# Mutations in a minibinder designed against a bacterial DNA protection protein

The target is the bacterial DNA starvation/stationary phase protection protein.

Target sequence: MKTNIGIPYQDLEEVATILNKLLADEYVLKTKIQNAHWNITGVSSFELHKFFESQYETIDHSIDEIAERIRSLGHFAIGSMRDFLAVTNMVEEKHDFANPAQIIQSLLNDHEIIIRVIRNEIIPIAEKYKDLGTADFVTSLMQKHEKMAWMLRAFIS

Starting binder sequence: SDDELDDAFRRAIRAWARFIDDVRRRARSGDDRRRRSRRAAREFTEAFEKRIDELYAEYLRRQRQ

Predicted starting complex, target first:
């Protein structure tokens, strides 16, 4: 279904494409945090178990918001693991679940990747096409990731 | 200092995690305890989130200096 929201179809397609890439990154990161939540062991595992749960719940809500934004632009969200893995910047790693510092550092790096992608790639494209709604939306999302990164950094500082 | 903010954050996380564990232990004891425990957990989690927001706001203020 075609939209008539003051932005050309081809421009909206480019915005939707980069938002779908972000959606993939968020979904893979959620899965990595869930993996840590399920499997972490060791002295601080109780606190980290709860902490990781809080983070992947935040990301899960953001996933839904990204998909809804893509739909509001008149495009379809991708929605299969195959499609996510085909476009994501995230790298899945094996971890020693008794080594929370390694896991926390890996998750921190992932949040920072998403922050840089939003700042350096998504916001400039949204602004170029005068899609200020998308720019505002992803700026809010970037700030959530900055806060989550700050919290992770505090555990390994 | 940044060390003080990190310590305050870690203390808040630890307090929240201990309280939630205590709530779960109490909830295993019966229906009335489960209802009170769920309400208490929700209220404490809201207070915890408010405290984290305050700490993060202070962190951001220090970054602007």
């Amino acid at each position: 279904m075609k939209t008539n929201i003051g932005i050309p179809y081809q421009d909206l397609e480019e915005v939707a494409t980069i938002l779908n890439k972000l959606l993939a990154d968020e979904y893979v990161l959620k899965t990595k945090i869930q993996n840590a939540h399920w499997n972490i062991t060791g002295v601080s595992s109780f606190e980290l178990h709860k902490f990781f749960e809080s983070q992947y719940e935040t990301i899960d809500h953001s996933i839904d918001e990204i998909a809804e934004r893509i739909r509001s632009l008149g495009h379809f969200a991708i929605g299969s693991m195959r499609d996510f893995l085909a476009v994501t910047n995230m790298v899945e790693e094996k971890h020693d679940f008794a080594n929370p510092a390694q896991i926390i550092q890996s998750l921190l790096n992932d949040h920072e990747i998403i922050i840089r992608v939003i700042r350096n790639e998504i916001i400039p494209i949204a602004e170029k096409y005068k899609d200020l709604g998308t720019a505002d939306f992803v700026t809010s999302l970037m700030q959530k990731h900055e806060k989550m990164a700050w919290m992770l950094r505090a555990f390994i500082s | 200092s940044d060390d003080e903010l990190d310590d305050a954050f870690r203390r808040a996380i630890r307090a929240w995690a201990r309280f939630i564990d205590d709530v779960r232990r109490r909830a295993r004891s019966g229906d009335d305890r489960r209802r009170r425990s769920r309400r208490a957990a929700r209220e404490f989690t809201e207070a915890f989130e408010k405290r984290i927001d305050e700490l993060y706001a202070e962190y951001l203020r220090r970054q602007r200096q």

All structures and binding effects described here are inferred by computation rather than measured.

## 1. Phe9Tyr

The Phe9Tyr variant should bind the target less tightly than the starting design, which remains the running best. Binder Phe9, in helix 1, rests against a nonpolar patch formed by target Trp150, Met151, Ala154 and Phe155. With tyrosine, the binder has no reliable placement on the target. The added hydroxyl is probably costly to bury among these side chains.

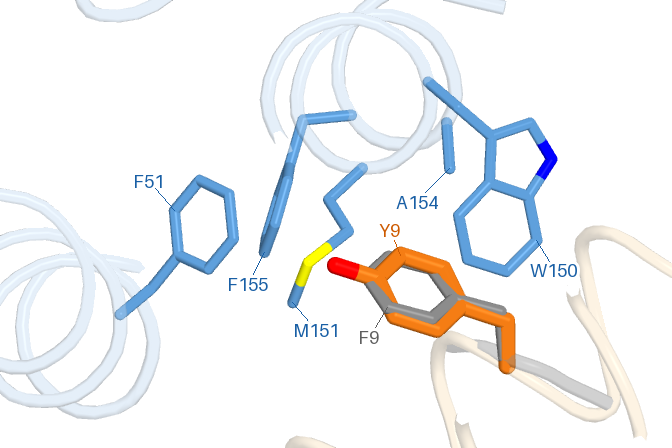
Phe9Tyr is shown with the old side chain in gray, the new one in orange, and target Phe51, Trp150, Met151, Ala154 and Phe155 in blue. Here and below, any dashes link polar atoms that lie close in one sampled model; the text goes by what most predictions agree on, which may be fewer bonds.

## 2. Arg10Asn, Ile13Lys and Asp21Phe

Once Arg10Asn, Ile13Lys and Asp21Phe are made, the binder is predicted to bind more loosely. Along helix 1, Arg10 hydrogen-bonds to the backbone of target Ala154, Ile13 lies against target Glu47, and Asp21 meets target Phe46. The mutated complex is too uncertain to assign contacts. Asparagine may be too short to keep the hydrogen bond, but the three effects cannot be separated.

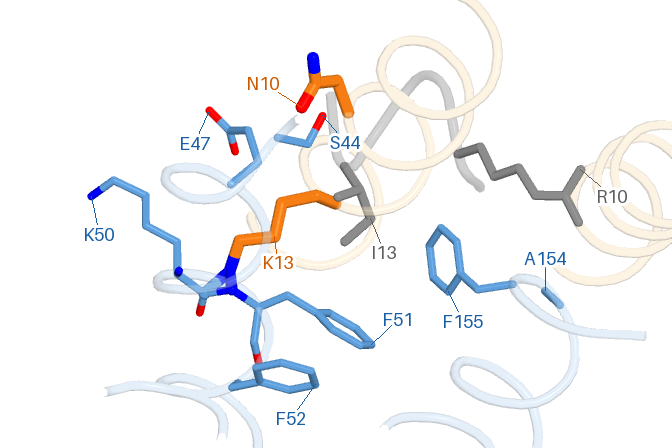
Ile13Lys and Arg10Asn appear with target residues including Glu47, Phe51, Ala154 and Phe155.

## 3. Asp3Gln

The predicted consequence of Asp3Gln is preserved binding. Neither side chain makes a lasting target contact from this position at the start of helix 1, which may be why removing the charge matters little. The mutation is not carried forward.

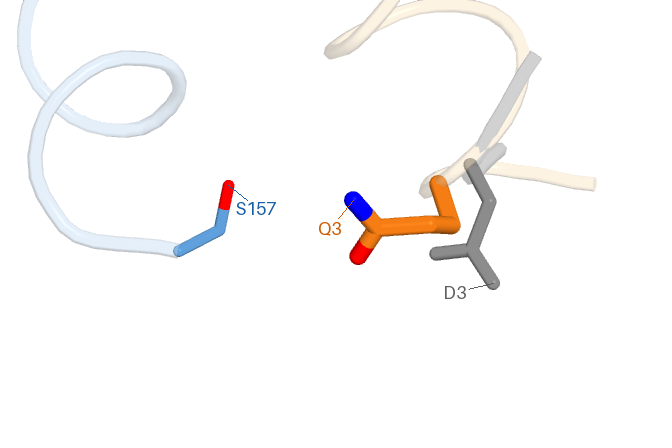
Asp3Gln is shown with target Ser157.

## 4. Arg24Leu

Introducing Arg24Leu into the binder decreases its predicted affinity. Arg24, in helix 1, sits near the like charge of target Lys50. Leucine removes that apparent repulsion, yet the design cannot be positioned with confidence. The contacts do not explain the loss, although a nonpolar side chain may be a poor match for this charged area.

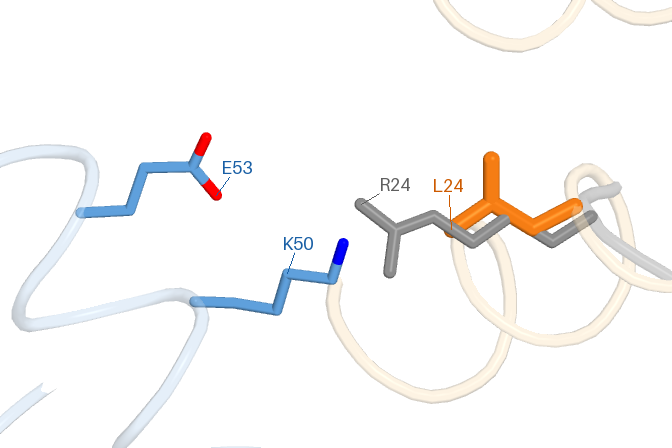
Arg24Leu is shown with target Lys50 and Glu53.

## 5. Phe9Met, Leu55Val and Tyr56Ile

The variant with Phe9Met, Leu55Val and Tyr56Ile should bind less tightly than the running best. Binder Phe9 covers the nonpolar patch, while in helix 2 Leu55 grazes target Trp150 and Tyr56 lies against target Lys147 and Trp150. No dependable complex emerges after mutation. Losing two aromatic rings plausibly thins the packing, though no mutation is tested alone.

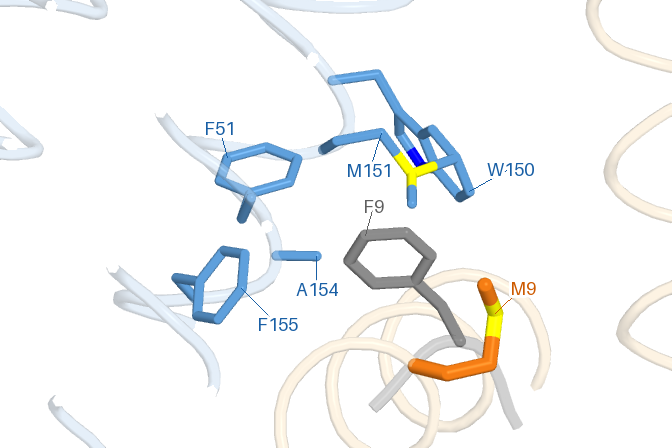
Phe9Met appears with target Phe51, Trp150, Met151, Ala154 and Phe155.

## 6. Asp6Leu, Asp21Ile and Leu55Phe

With Asp6Leu, Asp21Ile and Leu55Phe in place, the binder is expected to hold the target more loosely. The original residues touch target Ala154, Phe46 and, marginally, Trp150, respectively. How the new design sits is unresolved, so the cause is unclear. Adding hydrophobic surface beside nonpolar target residues is apparently not sufficient.

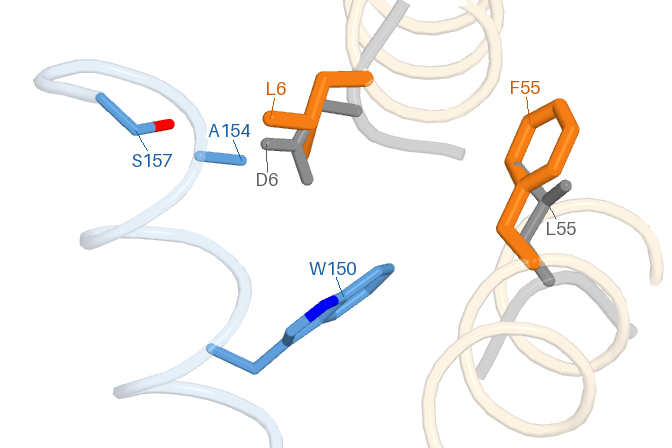
Asp6Leu and Leu55Phe are shown with target Trp150, Ala154 and Ser157.

## 7. Arg18Gly, Asp53Lys and Tyr59Arg

The computed consequence of Arg18Gly, Asp53Lys and Tyr59Arg is weakened binding. Beforehand, binder Arg18 brushes target Phe46, Asp53 forms a salt bridge with target Lys147, and Tyr59 leans on target Trp150. The variant lacks a well-defined binding geometry. Any mutation could contribute: glycine destabilizes helices, lysine turns a charge pair repulsive, and arginine removes an aromatic ring.

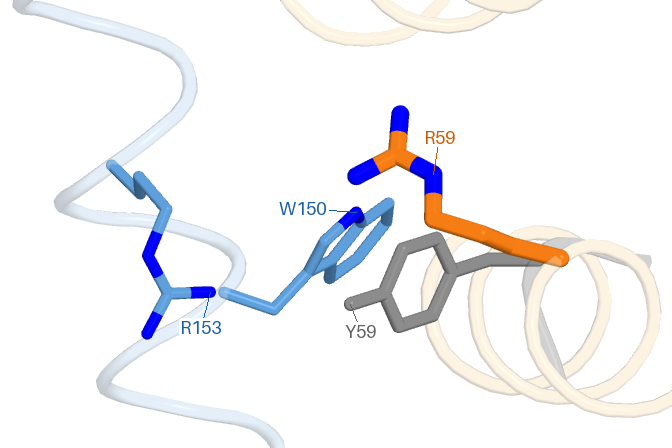
Tyr59Arg is overlaid on the earlier design's pose, with target Trp150 and Arg153.

## 8. Ile13Leu

Introducing Ile13Leu greatly increases the binder's predicted affinity, and this design becomes the running best. Isoleucine contacts only target Glu47, whereas leucine also reaches target Phe51 and Phe155. Leucine branches farther from the backbone and favors helices, which probably lets it fit against both rings.

Nearby packing shifts as well. Binder Phe9 exchanges target Trp150 for Phe51, binder Arg10 gains target Phe155, and binder Leu55 settles against target Trp150, while binder Ile20 loses target Lys50.

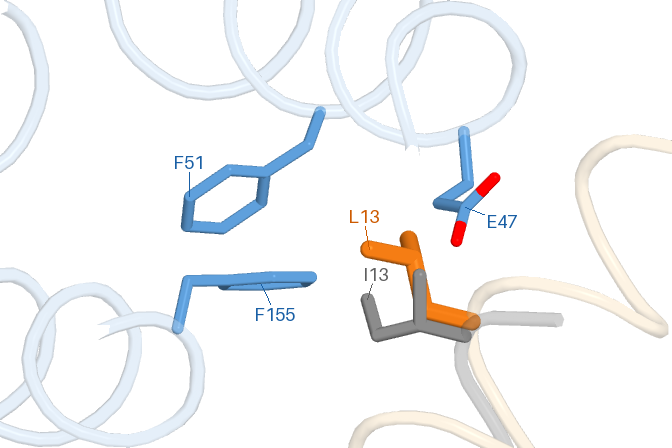
Ile13Leu is shown with target Glu47, Phe51 and Phe155.

## 9. Asp6Phe, Trp16Tyr and Arg35Asp

The variant with Asp6Phe, Trp16Tyr and Arg35Asp should bind about as well as the running best, and is not retained. Binder Asp6 meets only target Ala154, while phenylalanine adds target Trp150, Arg153 and Ser157. Either ring at binder position 16 rests on target Lys50, and position 35 makes no stable contact. Binder Ile20 regains target Lys50, and Leu55 slips from target Trp150. Any benefit from the broader Phe6 packing may be offset by the other mutations.

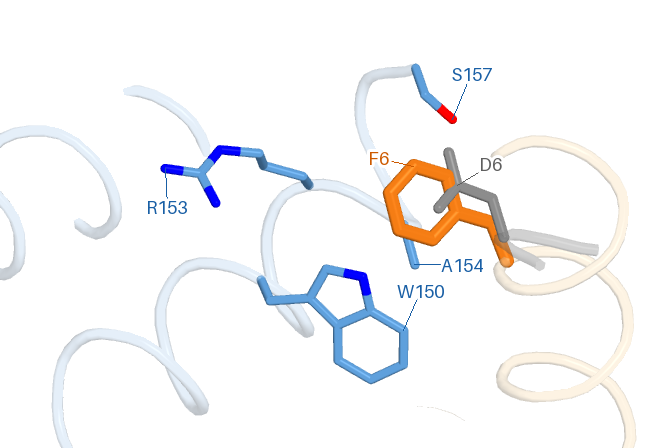
Asp6Phe appears with target Trp150, Arg153, Ala154 and Ser157.

## 10. Phe9Tyr, Leu13Ile and Asp53Leu

Once Phe9Tyr, Leu13Ile and Asp53Leu are made, the binder is predicted to bind far more loosely. In the running best, Phe9 and Leu13 share target Phe51 and Phe155, and Asp53 pairs with target Lys147. The new contacts cannot be assigned reliably. The design repeats the unfavorable tyrosine of design 1, reverses design 8 and removes a salt-bridge partner, so the penalties may accumulate.

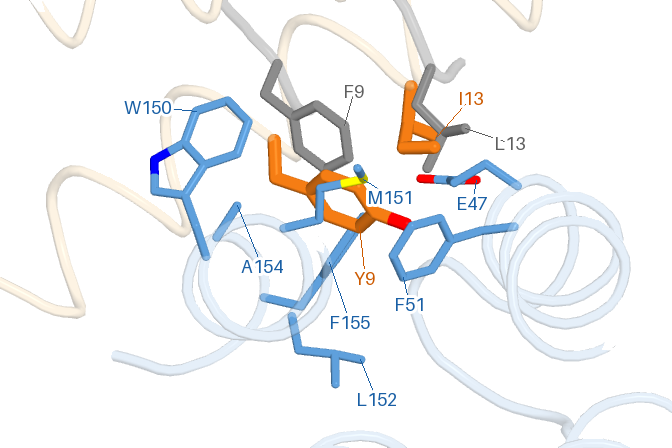
Phe9Tyr and Leu13Ile are overlaid on the earlier design's pose, with target residues including Glu47, Phe51, Met151 and Phe155.

## 11. Asp6Phe, Ile52Val and Tyr59His

The predicted consequence of Asp6Phe, Ile52Val and Tyr59His is strengthened binding, and all three enter the running best. Binder Phe6 again extends from target Ala154 to Trp150, Arg153 and Ser157. In helix 2, Ile52 only skims target Lys147, Trp150 and Met151, whereas valine sits against that methionine. His59 keeps the tyrosine's packing with target Trp150 and adds a hydrogen bond to it, while binder Leu55 loses its packing there.

Since Asp6Phe also occurs in the neutral design 9, its accompanying mutations seem to matter, but no single change can take the credit.

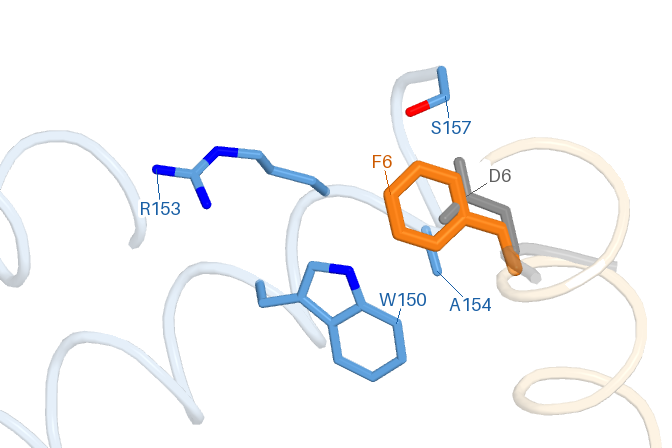
Asp6Phe is shown with target Trp150, Arg153, Ala154 and Ser157.

## 12. Val23Leu

Introducing Val23Leu leaves the predicted affinity essentially unchanged, and valine is kept. Neither residue at this helix 1 position engages the target consistently. A salt bridge that binder Arg24 makes with target Glu53 in the running best disappears, suggesting that it contributes little.

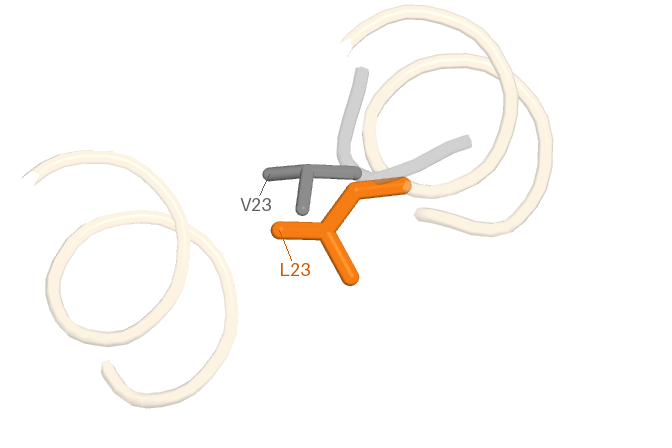
Val23Leu is shown with no target residue near enough to draw.

## 13. Leu13Phe

The Leu13Phe variant should bind less tightly than the running best. Phenylalanine touches target Glu47, Phe51 and Phe155, just as leucine does. However, binder Phe9 loses target Phe51, binder Arg10 shifts its packing from target Phe155 to Ala154, and binder Arg14 loses a salt bridge with target Glu47. The larger ring probably crowds its neighbors, and leucine is retained.

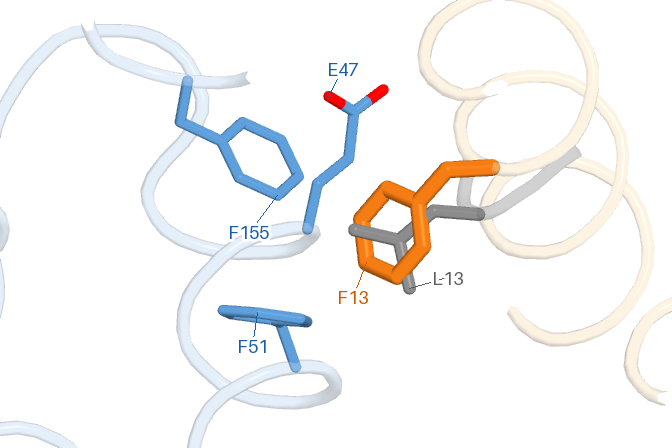
Leu13Phe appears with target Glu47, Phe51 and Phe155.

## 14. Ala15Val, Arg24Glu and His59Phe

With Ala15Val, Arg24Glu and His59Phe in place, the binder is expected to bind much as before, and the running best stands. Binder position 15 has no persistent contact either way. Glu24 gives up arginine's bridge to target Glu53 but turns the repulsion with target Lys50 into a salt bridge. Phe59 still lies on target Trp150, without the hydrogen bond, and binder Arg10 adds packing with target Ala154. These effects may cancel, or each may be small.

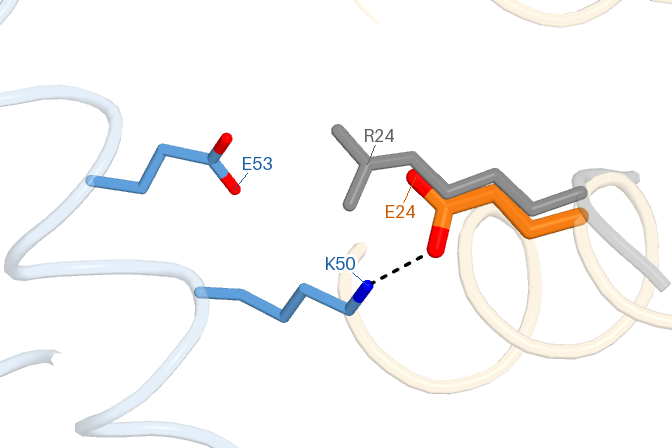
Arg24Glu is shown with target Lys50 and Glu53.

## 15. Phe6Met, Ala17Val and Arg24Lys

The computed consequence of Phe6Met, Ala17Val and Arg24Lys is greatly weakened binding. Binder Met6 keeps target Arg153 and Ala154 but loses Trp150 and Ser157. Val17, like alanine, meets target Phe46, Glu47 and Lys50. Lys24 remains near target Lys50 without bridging to Glu53, and binder Arg10 leaves target Phe155. The missing ring and a bulkier, beta-branched residue at close-packed position 17 are plausible causes, but neither is isolated.

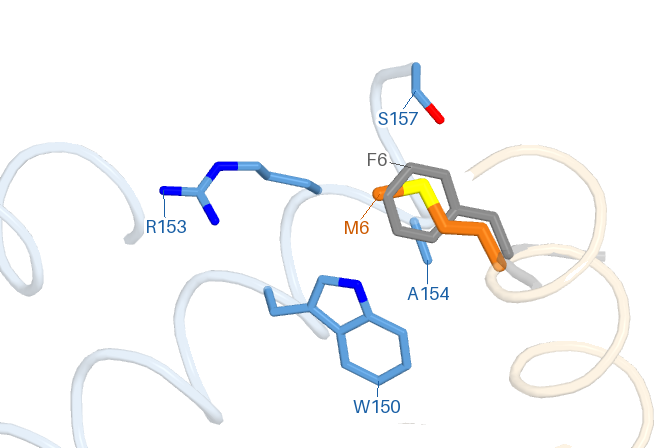
Phe6Met appears with target Trp150, Arg153, Ala154 and Ser157.

## 16. Phe9Trp, Arg10Met and Arg18Gln

Introducing Phe9Trp, Arg10Met and Arg18Gln lowers the predicted affinity. Binder Trp9 retains target Phe51, Met151 and Phe155 and hydrogen-bonds to the Met151 backbone, but loses Ala154. Met10 lies against target Ala154 and Phe155 without arginine's hydrogen bond to the backbone. Gln18 largely withdraws from target Phe46, and binder Arg24 parts from target Glu53. The new hydrogen bond apparently does not compensate for the combined losses.

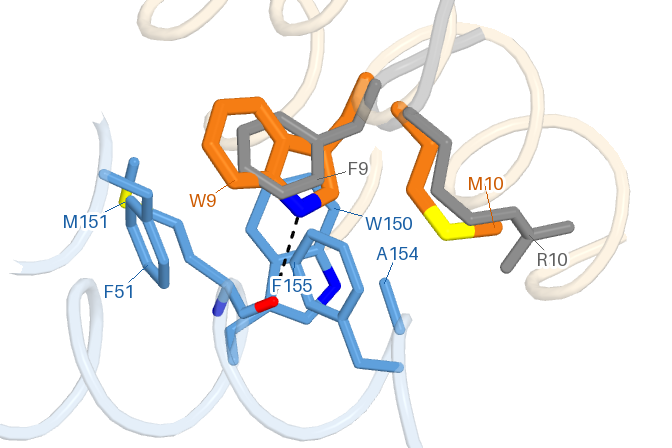
Phe9Trp and Arg10Met are shown with target Phe51, Trp150, Met151, Ala154 and Phe155.

## 17. Asp3Gln, Phe19Ala and Phe48Tyr

The variant with Asp3Gln, Phe19Ala and Phe48Tyr should bind more tightly than the running best, which it replaces. None of the original residues contacts the target steadily. Binder Gln3 now brushes target Ser157, Tyr48 in helix 2 grazes target Phe51 and Met151, and Ala19 stays off the interface. Binder Arg10 gains packing with target Ala154, while Arg24 loses its bridge to target Glu53.

These small changes do not clearly explain the gain. Asp3Gln alone is neutral in design 3, which points tentatively to the other two mutations.

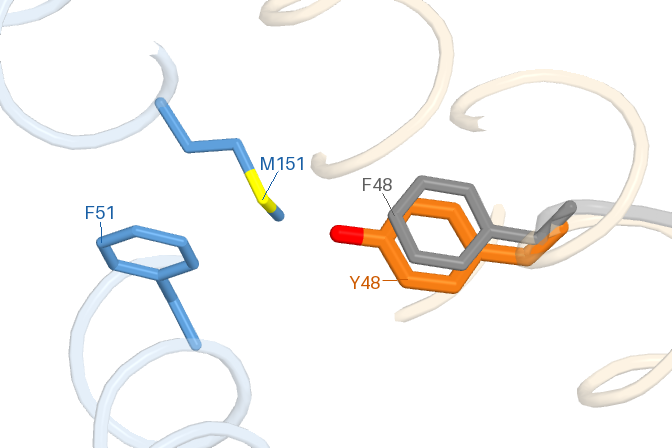
Phe48Tyr is shown with target Phe51 and Met151.

## 18. Leu55Gln

Once Leu55Gln is made, the binder is predicted to bind far more loosely. Both side chains make only glancing contact with target Trp150, so the contacts do not account for the loss. Leucine may support the packing between the binder's helices, a role that polar glutamine would fill poorly.

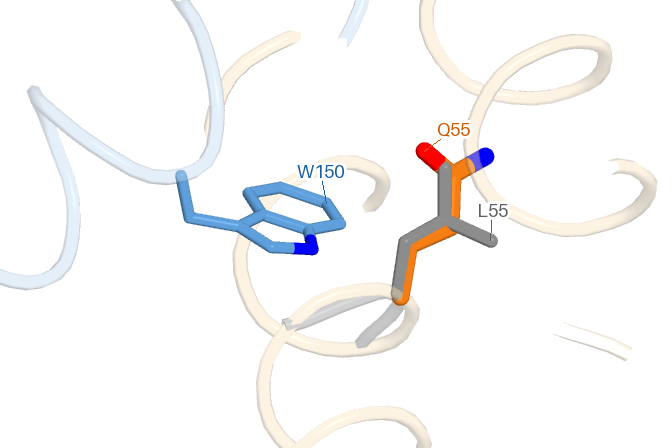
Leu55Gln appears with target Trp150.

## 19. Tyr48Arg, Val52Ala and Tyr56Glu

The predicted consequence of Tyr48Arg, Val52Ala and Tyr56Glu is greatly weakened binding. On one face of helix 2, Tyr48 skims target Phe51 and Met151, Val52 meets target Met151, and Tyr56 covers target Lys147 and Trp150. The variant yields no trustworthy arrangement with the target. Replacing two rings with charges and shrinking the residue between them probably dismantles this largely nonpolar surface.

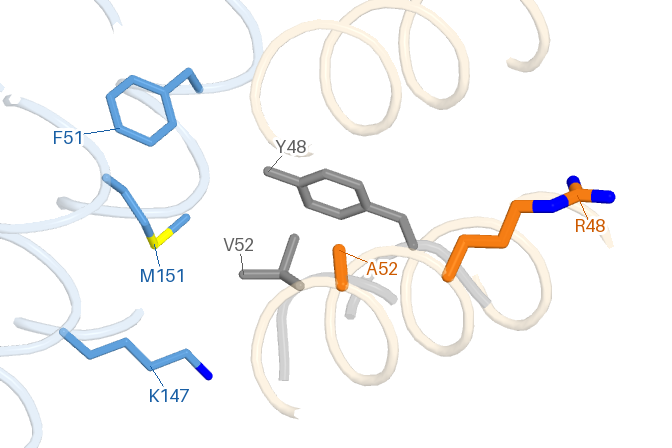
Tyr48Arg and Val52Ala are overlaid on the earlier design's pose, with target Phe51, Lys147 and Met151.

## Final design and target preferences

Design 17 is the best overall, with a confidently modelled interface and far stronger predicted binding than the start. It carries Ile13Leu from design 8, Asp6Phe, Ile52Val and Tyr59His from design 11, and its own Asp3Gln, Phe19Ala and Phe48Tyr.

Final binder sequence: SDQELFDAFRRALRAWARAIDDVRRRARSGDDRRRRSRRAAREFTEAYEKRVDELYAEHLRRQRQ

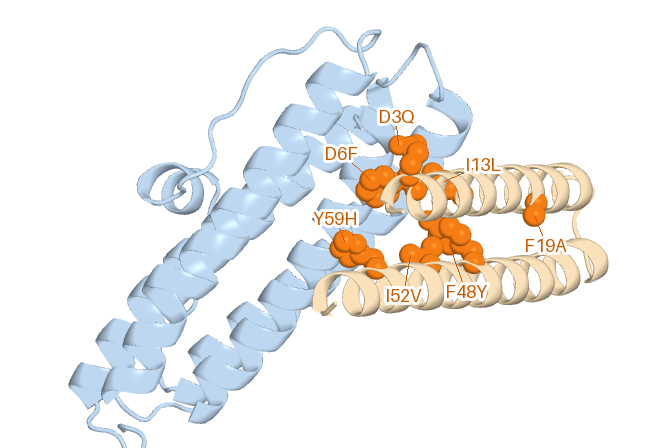
The final complex is shown with the target in pale blue, the binder in pale orange, and side chains that differ from the start as orange spheres.

The predictions favor closely fitted nonpolar side chains over target Phe51, Met151, Ala154 and Phe155. The clearest preferences are leucine over isoleucine or phenylalanine at binder position 13, and phenylalanine over tyrosine at position 9. Combined mutations suggest, less directly, rings at binder positions 6, 56 and 59 around target Trp150, valine at 52 and a small residue at 17.

Around this core, the favored design uses Arg10 to hydrogen-bond to the backbone of target Ala154, and pairs binder Arg14 and Asp53 with target Glu47 and Lys147, respectively. Binder Trp16 and Ile20 lie against target Lys50.

The predictions disfavor leucine at binder position 24, glutamine at 55, and combinations that replace the contacting rings of helix 2 with aliphatic or charged residues. They appear to reward the shape of a side chain more than added bulk or hydrophobicity.